Client: The target is lysyl-tRNA synthetase from Photobacterium: MKLSQLKHWLKSSEGQIPKCVLTSYAGQSDYLMEIEYKHQLAPLKNEQDEMLYFQSIEQVKSLLRPLGITSVVLRIIDPYDEFSPDGQLSTCREDMIISL

The starting nanobody, numbered sequentially like the target, is: EVQLVESGGGLVQPGGSLRLSCAASGRTDSILVVGWFRQAPGQEREFVALIIWFNGKTDYSDSAKGRFTISRDNAKNTVYLQMNSLKPEDTGVYFCAAIVSGLRISTYWGQGTQVTVSS

Predicted structure:
Amino acid sequence: MKLSQLKHWLKSSEGQIPKCVLTSYAGQSDYLMEIEYKHQLAPLKNEQDEMLYFQSIEQVKSLLRPLGITSVVLRIIDPYDEFSPDGQLSTCREDMIISL
Amino acid sequence: EVQLVESGGGLVQPGGSLRLSCAASGRTDSILVVGWFRQAPGQEREFVALIIWFNGKTDYSDSAKGRFTISRDNAKNTVYLQMNSLKPEDTGVYFCAAIVSGLRISTYWGQGTQVTVSS
């Protein structure tokens, strides 16, 4: 999903705020933003169709607060724990809600 | 759904090199991490290398450091494992795996490719 599409959706959605998921890796300070769209998560992209990454929660706040988004779901992934030989880890990570 | 197909395995002498490929298809925009794992007969599957999709950071097992290099080709949705200075103990089936984002985080595995290092 492009940032312009998100902004357009927020203007037309009559106060409905999409679920925003912020993903980071254990021991890393890089964040990936995804938006719930059509019952799936779509990564947030710029107008050049490039993935948007953030270096801090403050950068995320600076983008989302002006759009009226005041909370995100934070996922912290440990790549070593997420690789399961049987592929059954789809529910193992507890999500956190962060106020912006 | 993400599908992963490995290739590039084979028979090689000690000290030789191989390059493994992992071609990803499907919802490739949702890939978070790609890793290589290996399994020798009668052993548990072990970690070899990983690459974080969106920032390109890599990590390696102790046995792979200095000999193996994981990389990706963004345009082709393909991950490579360049294996140099191969030893008999590197013998096994090499699997590509991906951690994929979604409403739930999911892990997908390829079918594996056989690597045999022997004189």
């Amino acid at each position: 999903m492009k940032l312009s599409q998100l902004k357009h959706w927020l203007k037309s959605s009559e106060g409905q705020i999409p679920k925003c998921v912020l993903t980071s890796y254990a021991g890393q300070s890089d964040y990936l933003m995804e938006i719930e769209y059509k019952h799936q998560l779509a990564p947030l992209k710029n107008e050049q169709d490039e993935m948007l990454y953030f270096q801090s929660i403050e950068q995320v706040k600076s983008l989302l607060r002006p759009l009226g988004i005041t909370s995100v779901v934070l996922r912290i992934i440990d790549p070593y724990d997420e690789f399961s030989p049987d592929g059954q880890l789809s529910t193992c990570r507890e999500d956190m809600i962060i106020s912006l | 759904e993400v599908q992963l197909v490995e290739s590039g395995g084979g028979l090689v002498q000690p000290g030789g090199s191989l390059r493994l490929s992992c071609a990803a298809s499907g919802r490739t925009d949702s890939i978070l991490v790609v890793g290589w794992f290996r399994q020798a007969p009668g052993q548990e599957r072990e970690f070899v290398a990983l690459i974080i999709w969106f920032n390109g950071k890599t990590d390696y097992s102790d046995s792979a450091k200095g000999r193996f290099t994981i990389s990706r080709d963004n345009a082709k949705n393909t991950v490579y494992l360049q294996m140099n200075s191969l030893k008999p103990e590197d013998t096994g089936v090499y699997f590509c795996a991906a951690i994929v984002s979604g409403l739930r985080i999911s892990t997908y595995w390829g079918q594996g490719t056989q690597v045999t290092v022997s004189s």

Consultant: Every structure and outcome here is computed, so each verdict reflects how a modelled interface scores, not a laboratory measurement.

Client: The first step is S30L/R104N/S106P. Binder Ser30 grazes target Leu41, Arg104 rests on target Ser90, and Ser106 has no regular partner. What happens?

Consultant: The variant ranks lower and cannot be placed reliably, so the start remains the working design. Proline may distort CDR3, but no mutation can be singled out.

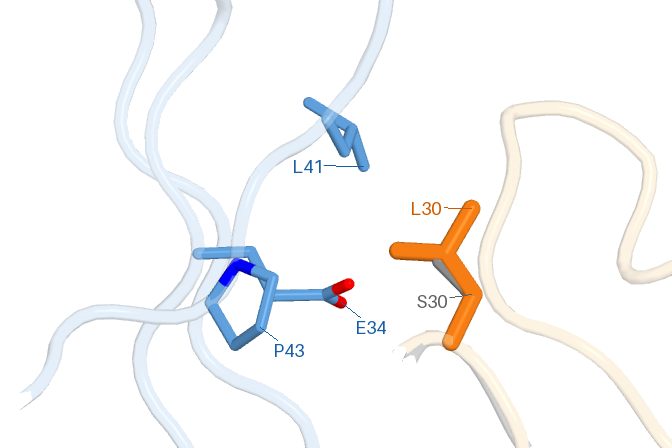
S30L overlaid on the earlier pose near target Glu34, Leu41 and Pro43, with the old side chain gray, the new orange and target residues blue. Each close-up shows one of several predicted models, with close polar atoms joined by dashes; some don't hold up in repeat predictions, and the text doesn't count them.

Client: What about N55V/A97M/S101Y? Binder Asn55 and Ser101 hydrogen-bond to target Asp30 and Glu34 respectively, and Ala97 touches target Phe83.

Consultant: Predicted affinity falls sharply, and no dependable pose emerges. Disrupted hydrogen bonds and added bulk could both contribute.

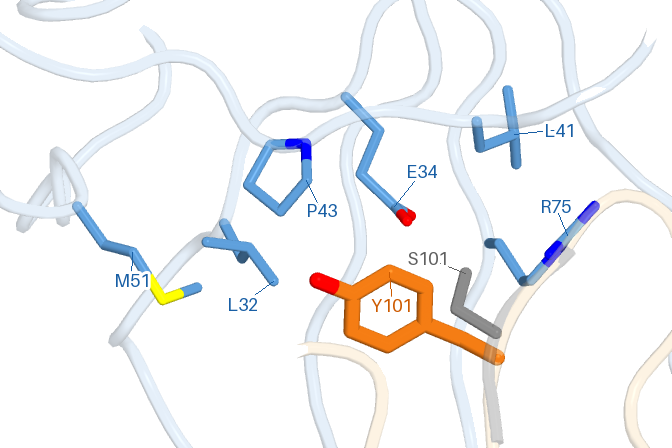
S101Y with target residues including Glu34, Leu41 and Arg75.

Client: And I105S? That CDR3 isoleucine lies against target Arg75 and Ile77.

Consultant: It is predicted to bind more weakly. Serine only brushes target Arg75 and Glu82, and is probably too small to cover target Ile77.

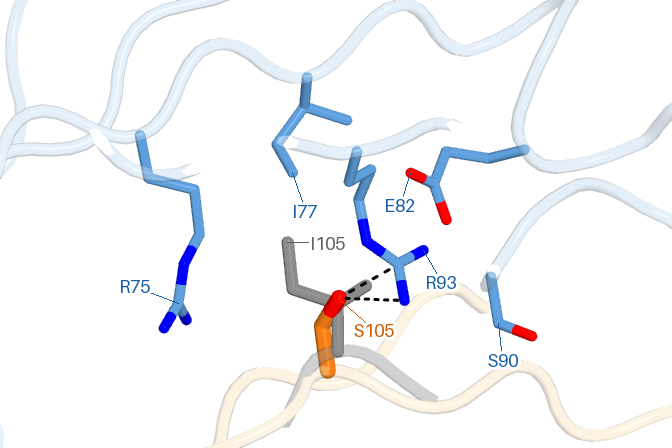
I105S near target Arg75, Ile77 and Glu82.

Client: Next is F54M/K57L/I99Y. Binder Phe54 contacts target Tyr25, Asp30, Leu32 and Tyr53; Lys57 bonds to target Gln28 and Asp30; Ile99 meets target Pro79, Glu82 and Phe83.

Consultant: It ranks about level and is not kept. Met54 fills much the same patch, Leu57 loses the salt bridge to target Asp30, and Tyr99 hydrogen-bonds to target Glu82. Gains and losses may cancel.

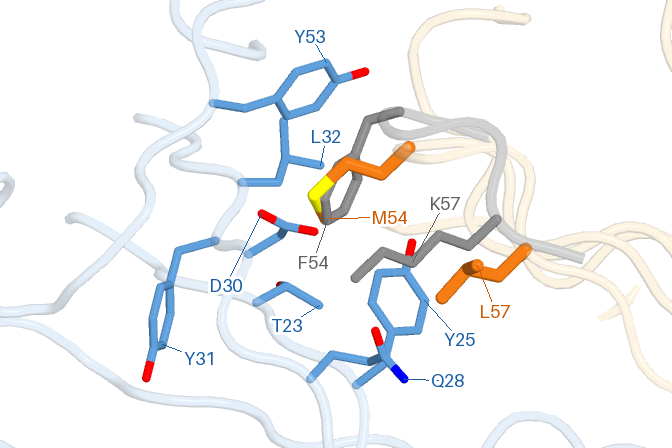
F54M/K57L with target Tyr25, Gln28, Asp30 and Tyr53.

Client: How does L32R/I105T fare? Binder Leu32, in CDR1, touches target Thr23 and Tyr25, with a backbone bond to the latter; Ile105 covers target Arg75 and Ile77.

Consultant: It ranks higher and becomes the working design. In a shifted pose, Arg32 forms a salt bridge with target Glu34 and lies along target Leu32 and Met51, though binder Asp29 loses its bridge to target Lys45. Thr105, unlike serine, retains target Ile77, perhaps through its methyl group. The new charge pair plausibly helps, but the mutations come together.

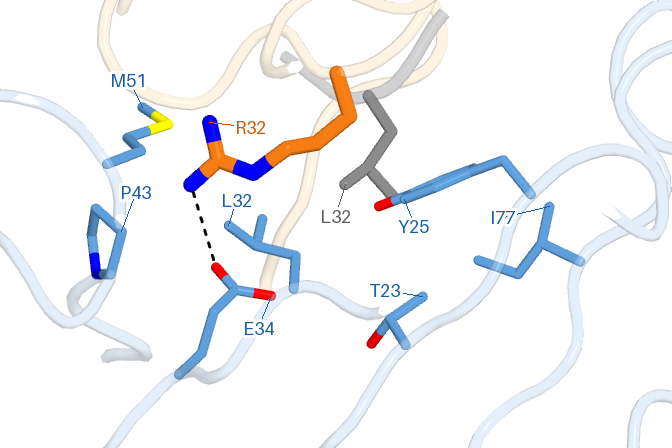
L32R with target Tyr25, Leu32, Glu34 and Met51.

Client: What does L103I do? This CDR3 leucine sits against target Glu36, His39 and Leu41, its backbone bonding to target Arg75.

Consultant: Predicted affinity hardly moves, and leucine stays. Although the pose shifts, isoleucine makes the same contacts, suggesting either shape fits.

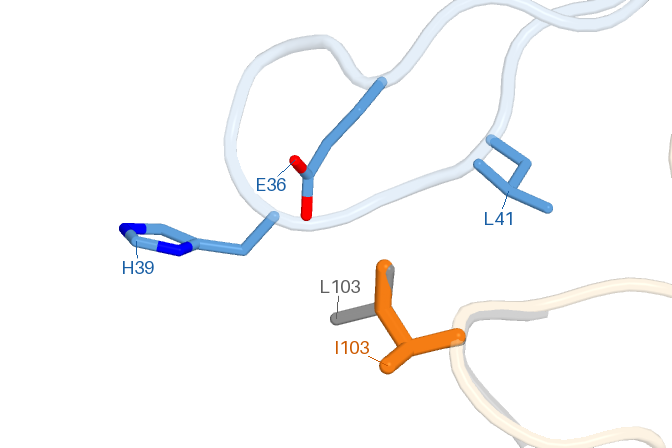
L103I beside target Glu36, His39 and Leu41.

Client: And R32D/L103A, replacing that leucine and the arginine paired with target Glu34?

Consultant: It ranks far lower, with no trustworthy pose. Aspartate may repel target Glu34, while alanine would offer less surface to target Leu41.

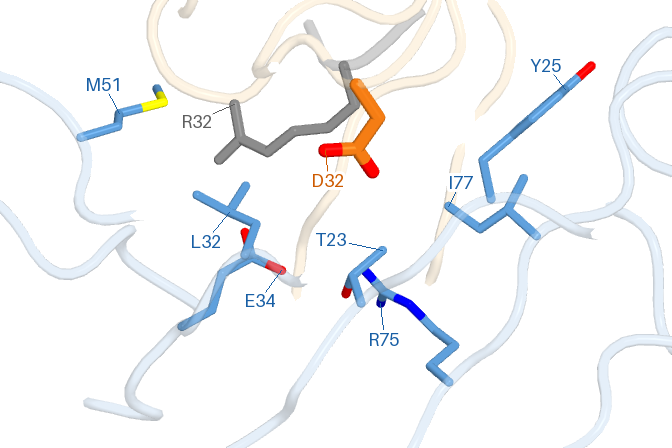
R32D with target Tyr25, Glu34 and Met51.

Client: Then comes L50I/I52P/S101L. Binder Leu50 touches target Pro79, Ile52 meets target Tyr25 and Gln28, and Ser101 bonds to target Glu34.

Consultant: This is far inferior by the score, and its placement is uncertain. Proline could deform CDR2, and Leu101 lacks serine's hydrogen-bonding hydroxyl.

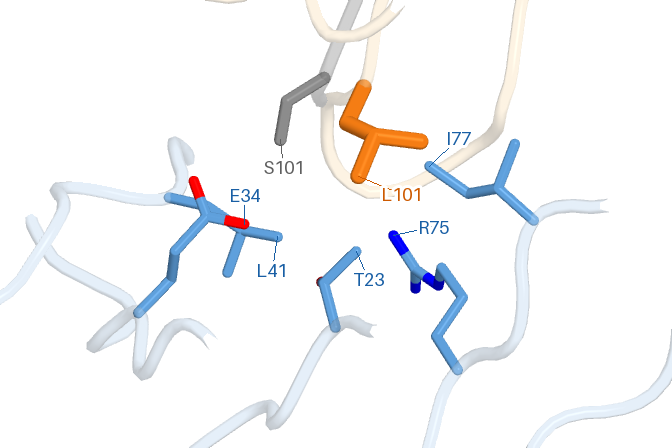
S101L near target Glu34, Leu41 and Arg75.

Client: What of G35R/R104P/T107S? Binder Gly35 skims target Phe83, Arg104 now lacks a stable contact, and Thr107 touches target Phe83 and bonds to the target's Glu82 backbone.

Consultant: Predicted affinity rises, and all three carry forward. Arg35 hydrogen-bonds to the target backbone at Pro79 and Asp81, Ser107 makes a backbone bond with target Gly87, and Pro104 has no lasting partner. The pose shifts, bringing framework Phe37 and Arg45 against target Glu82. Arginine's reach may anchor this target loop, though its contribution is not isolated.

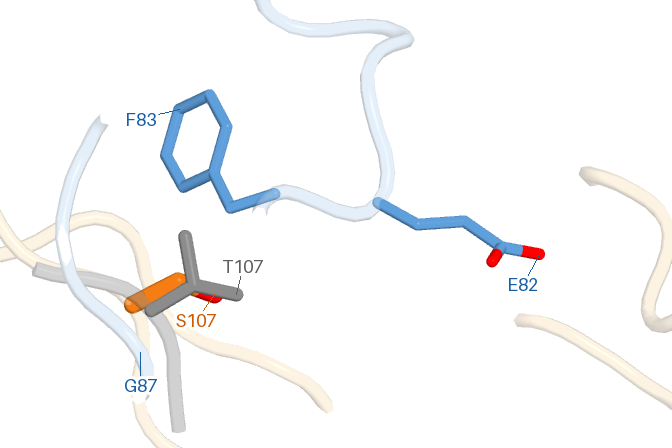
T107S with target Glu82, Phe83 and Gly87.

Client: How about N55S? That CDR2 asparagine hydrogen-bonds to target Asp30 and leans on target Tyr53.

Consultant: It is predicted to bind more weakly. Serine scarcely reaches target Asp30, so polarity without the length seems insufficient.

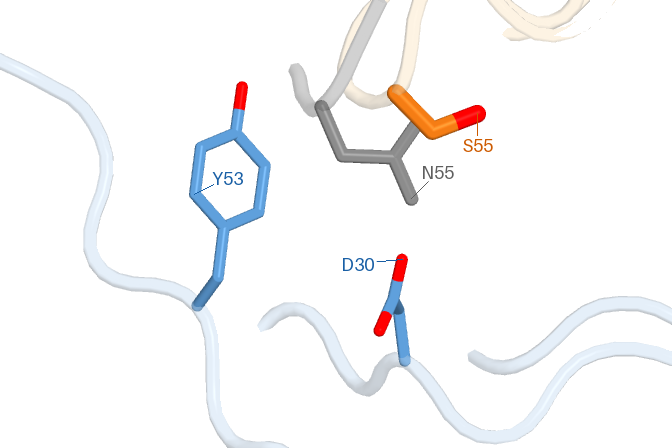
N55S beside target Asp30 and Tyr53.

Client: And R27S, where the CDR1 arginine just brushes target Gln40?

Consultant: The ranking is essentially unchanged, and Arg27 stays. Serine makes no persistent contact, suggesting a peripheral position.

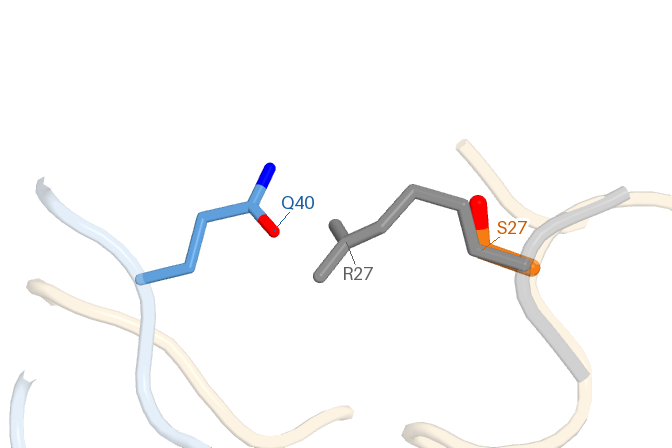
R27S near target Gln40.

Client: Next is G102Y/L103H. The backbone of binder Gly102 bonds to target Arg75, and Leu103 rests on target Glu36 and Leu41.

Consultant: Predicted affinity falls steeply. The pose moves, neither new residue holds a contact, and binder Phe37 and Arg45 lose their packing with target Glu82. This turn may need glycine's small size or flexibility, though histidine could also be responsible.

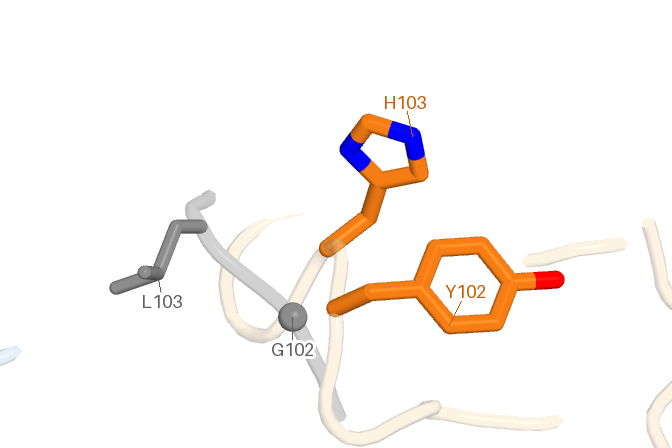
G102Y/L103H, with the old binder overlaid on the new pose and no target residue near enough to draw.

Client: What about A97G? Binder Ala97, at the base of CDR3, now has no consistent target contact.

Consultant: It is superior by the score and joins the working design. Gly97 has no partner either, so direct contacts do not explain this. Binder Arg35 gains contact with target Pro79 and a bond to the target's Ser84 backbone, Ile99 trades target Phe83 for Pro85, and Ser107 lets go of target Phe83 and Gly87. Removing the methyl may let the target loop resettle.

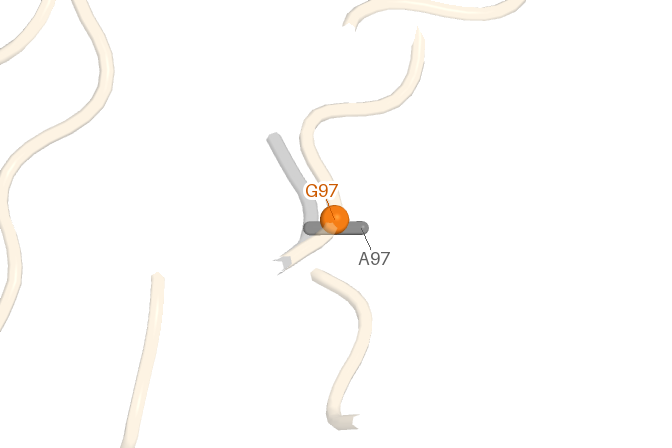
A97G, with no target residue close enough to show.

Client: And L50T? This CDR2 leucine lies against target Pro79 and Tyr80.

Consultant: It ranks far lower. Threonine keeps only target Tyr80, the pose shifts, and binder Arg35, Arg45 and Ile99 each lose a contact with that loop. Leucine's longer hydrophobic side chain probably supports the whole arrangement.

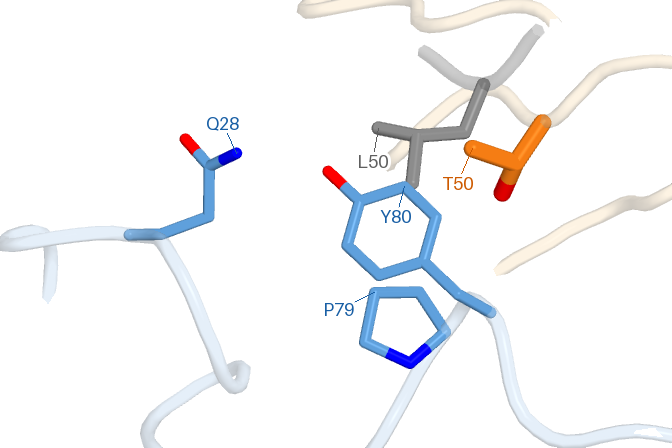
L50T with target Gln28, Pro79 and Tyr80.

Client: How does I52Y/F54L/P104F do? Binder Ile52 touches target Tyr25 and Gln28; Phe54 spans target Tyr25, Asp30, Leu32, Met51 and Tyr53; Pro104 has no regular partner.

Consultant: Predicted affinity falls. Tyr52 keeps the same neighbours and Phe104 reaches target Leu89, but Leu54 retains only target Met51, and binder Asn55 loses target Asp30 and Tyr53. The missing ring at 54 is a plausible, unproven cause.

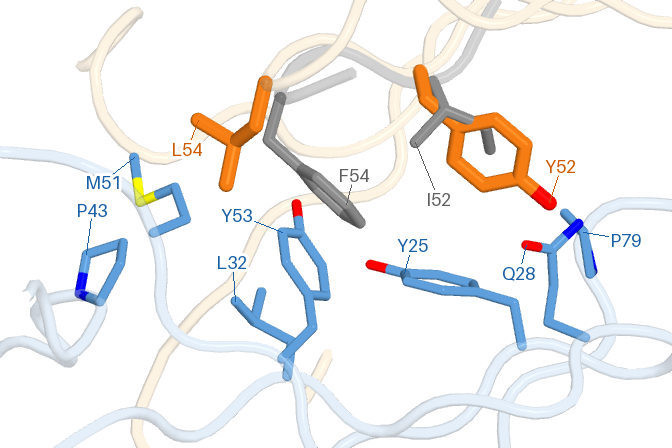
I52Y/F54L near target Tyr25, Gln28, Met51 and Tyr53, with the old binder overlaid on the new pose.

Client: What about L50I/G102P, changing the leucine on target Pro79 and Tyr80 and the glycine bonded to target Arg75?

Consultant: It is predicted to bind much more weakly. Ile50 keeps both partners in an altered pose, while Pro102 disengages. Proline's rigid backbone and missing amide hydrogen make it a suspect, but isoleucine is not cleared, since binder Arg35 and Arg45 also lose loop contacts.

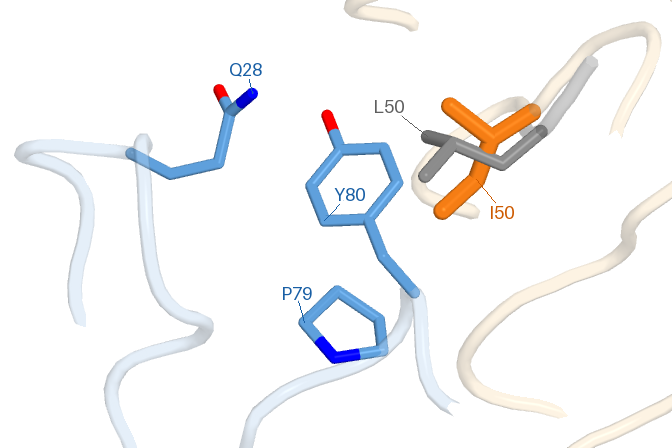
L50I with target Gln28, Pro79 and Tyr80.

Client: And L50G alone, at that same contact with target Pro79 and Tyr80?

Consultant: It is far inferior by the score. Glycine holds neither partner. Binder Val33 and Ile52 move onto target Pro79, while contacts with target Glu82 and Ser84 are lost. As with threonine, the loop appears to need leucine's bulk.

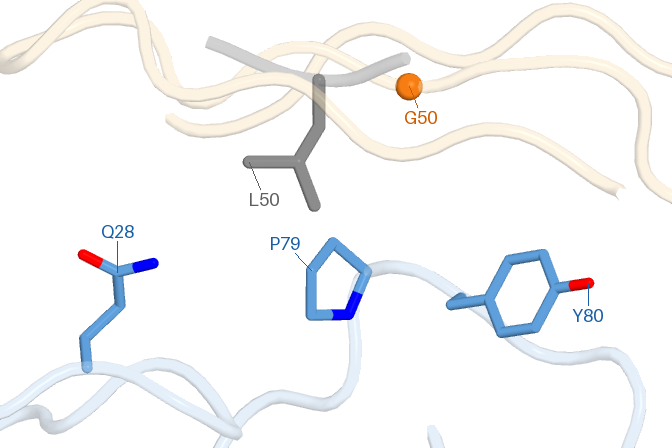
L50G near target Gln28, Pro79 and Tyr80.

Client: What happens with F54I/N55F? Binder Phe54 covers the patch around target Tyr25 and Met51, and Asn55 engages target Asp30 and Tyr53.

Consultant: Predicted affinity drops sharply. Ile54 keeps target Leu32, Met51 and Tyr53, and Phe55 meets target Tyr25, Asp30 and Tyr53, but the hydrogen bond is gone. Covering a carboxylate with a nonpolar ring may be costly, and binder Arg35 and Arg45 lose contacts too.

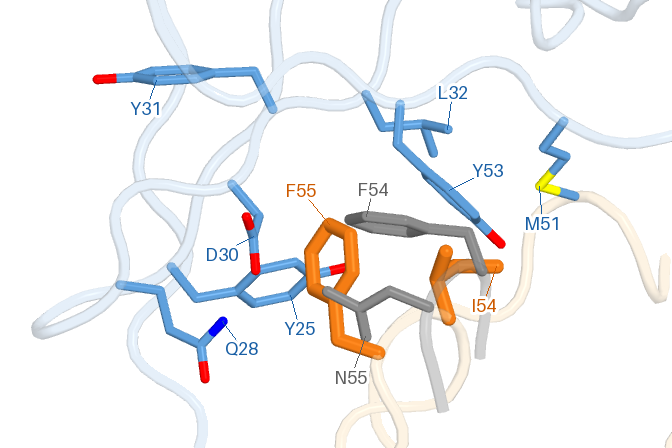
F54I/N55F with target Tyr25, Asp30, Met51 and Tyr53.

Client: And L103Y, replacing the leucine against target Glu36 and Leu41?

Consultant: It ranks lower. Tyrosine keeps both partners and adds a hydrogen bond to target Glu36, yet binder Arg35 loses target Ser84, and Ile99 and Thr105 lose target Pro85. The larger ring may nudge the binder away from that loop.

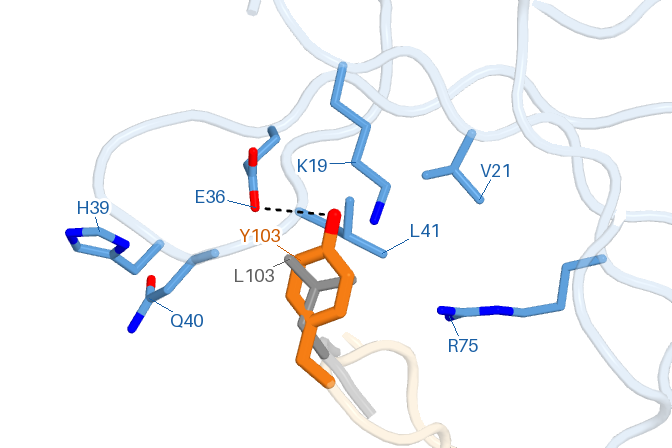
L103Y with target Glu36, His39, Leu41 and Arg75.

Client: Which design is best overall?

Consultant: The one carrying L32R/G35R/A97G/R104P/I105T/T107S ranks far above the start, with a confidently predicted interface: EVQLVESGGGLVQPGGSLRLSCAASGRTDSIRVVRWFRQAPGQEREFVALIIWFNGKTDYSDSAKGRFTISRDNAKNTVYLQMNSLKPEDTGVYFCGAIVSGLPTSSYWGQGTQVTVSS

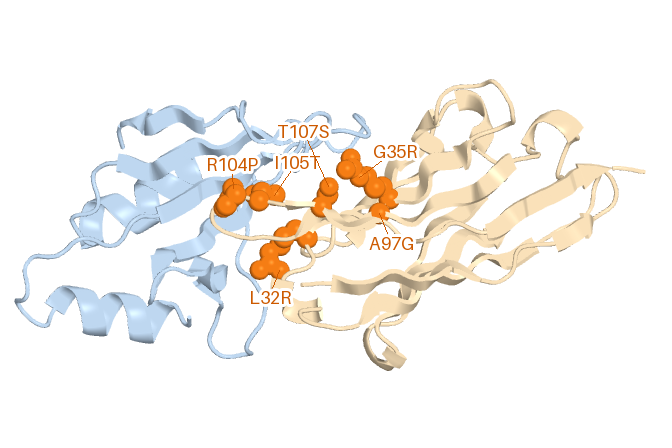
The final complex, with the target pale blue, the binder pale orange and side chains differing from the start as orange spheres.

Client: So what does this target want from a binder?

Consultant: The predictions favor positive charges and hydrogen-bond donors facing its acidic residues: binder Arg32 and Ser101 at target Glu34, Asn55 and Lys57 at target Asp30, and Arg45 at target Glu82. The target loop from Pro79 to Pro85 is best held by binder Arg35 bonding to its backbone and by hydrophobic Leu50 and Ile99, with glycine preferred at binder position 97.

They also favor an aromatic Phe54 across target Tyr25 and Tyr53, Gly102 for a backbone bond to target Arg75, leucine or isoleucine at 103 against target Leu41, and enough side chain at 105 to reach target Ile77. Several of these preferences rest only on modelled contacts or combined mutations. The clearest things to avoid are shrinking Leu50, serine at 55 or 105, and tyrosine at 103. Combinations placing an acid at 32, bulk at 101, or tyrosine or proline at 102 are also strongly disfavored.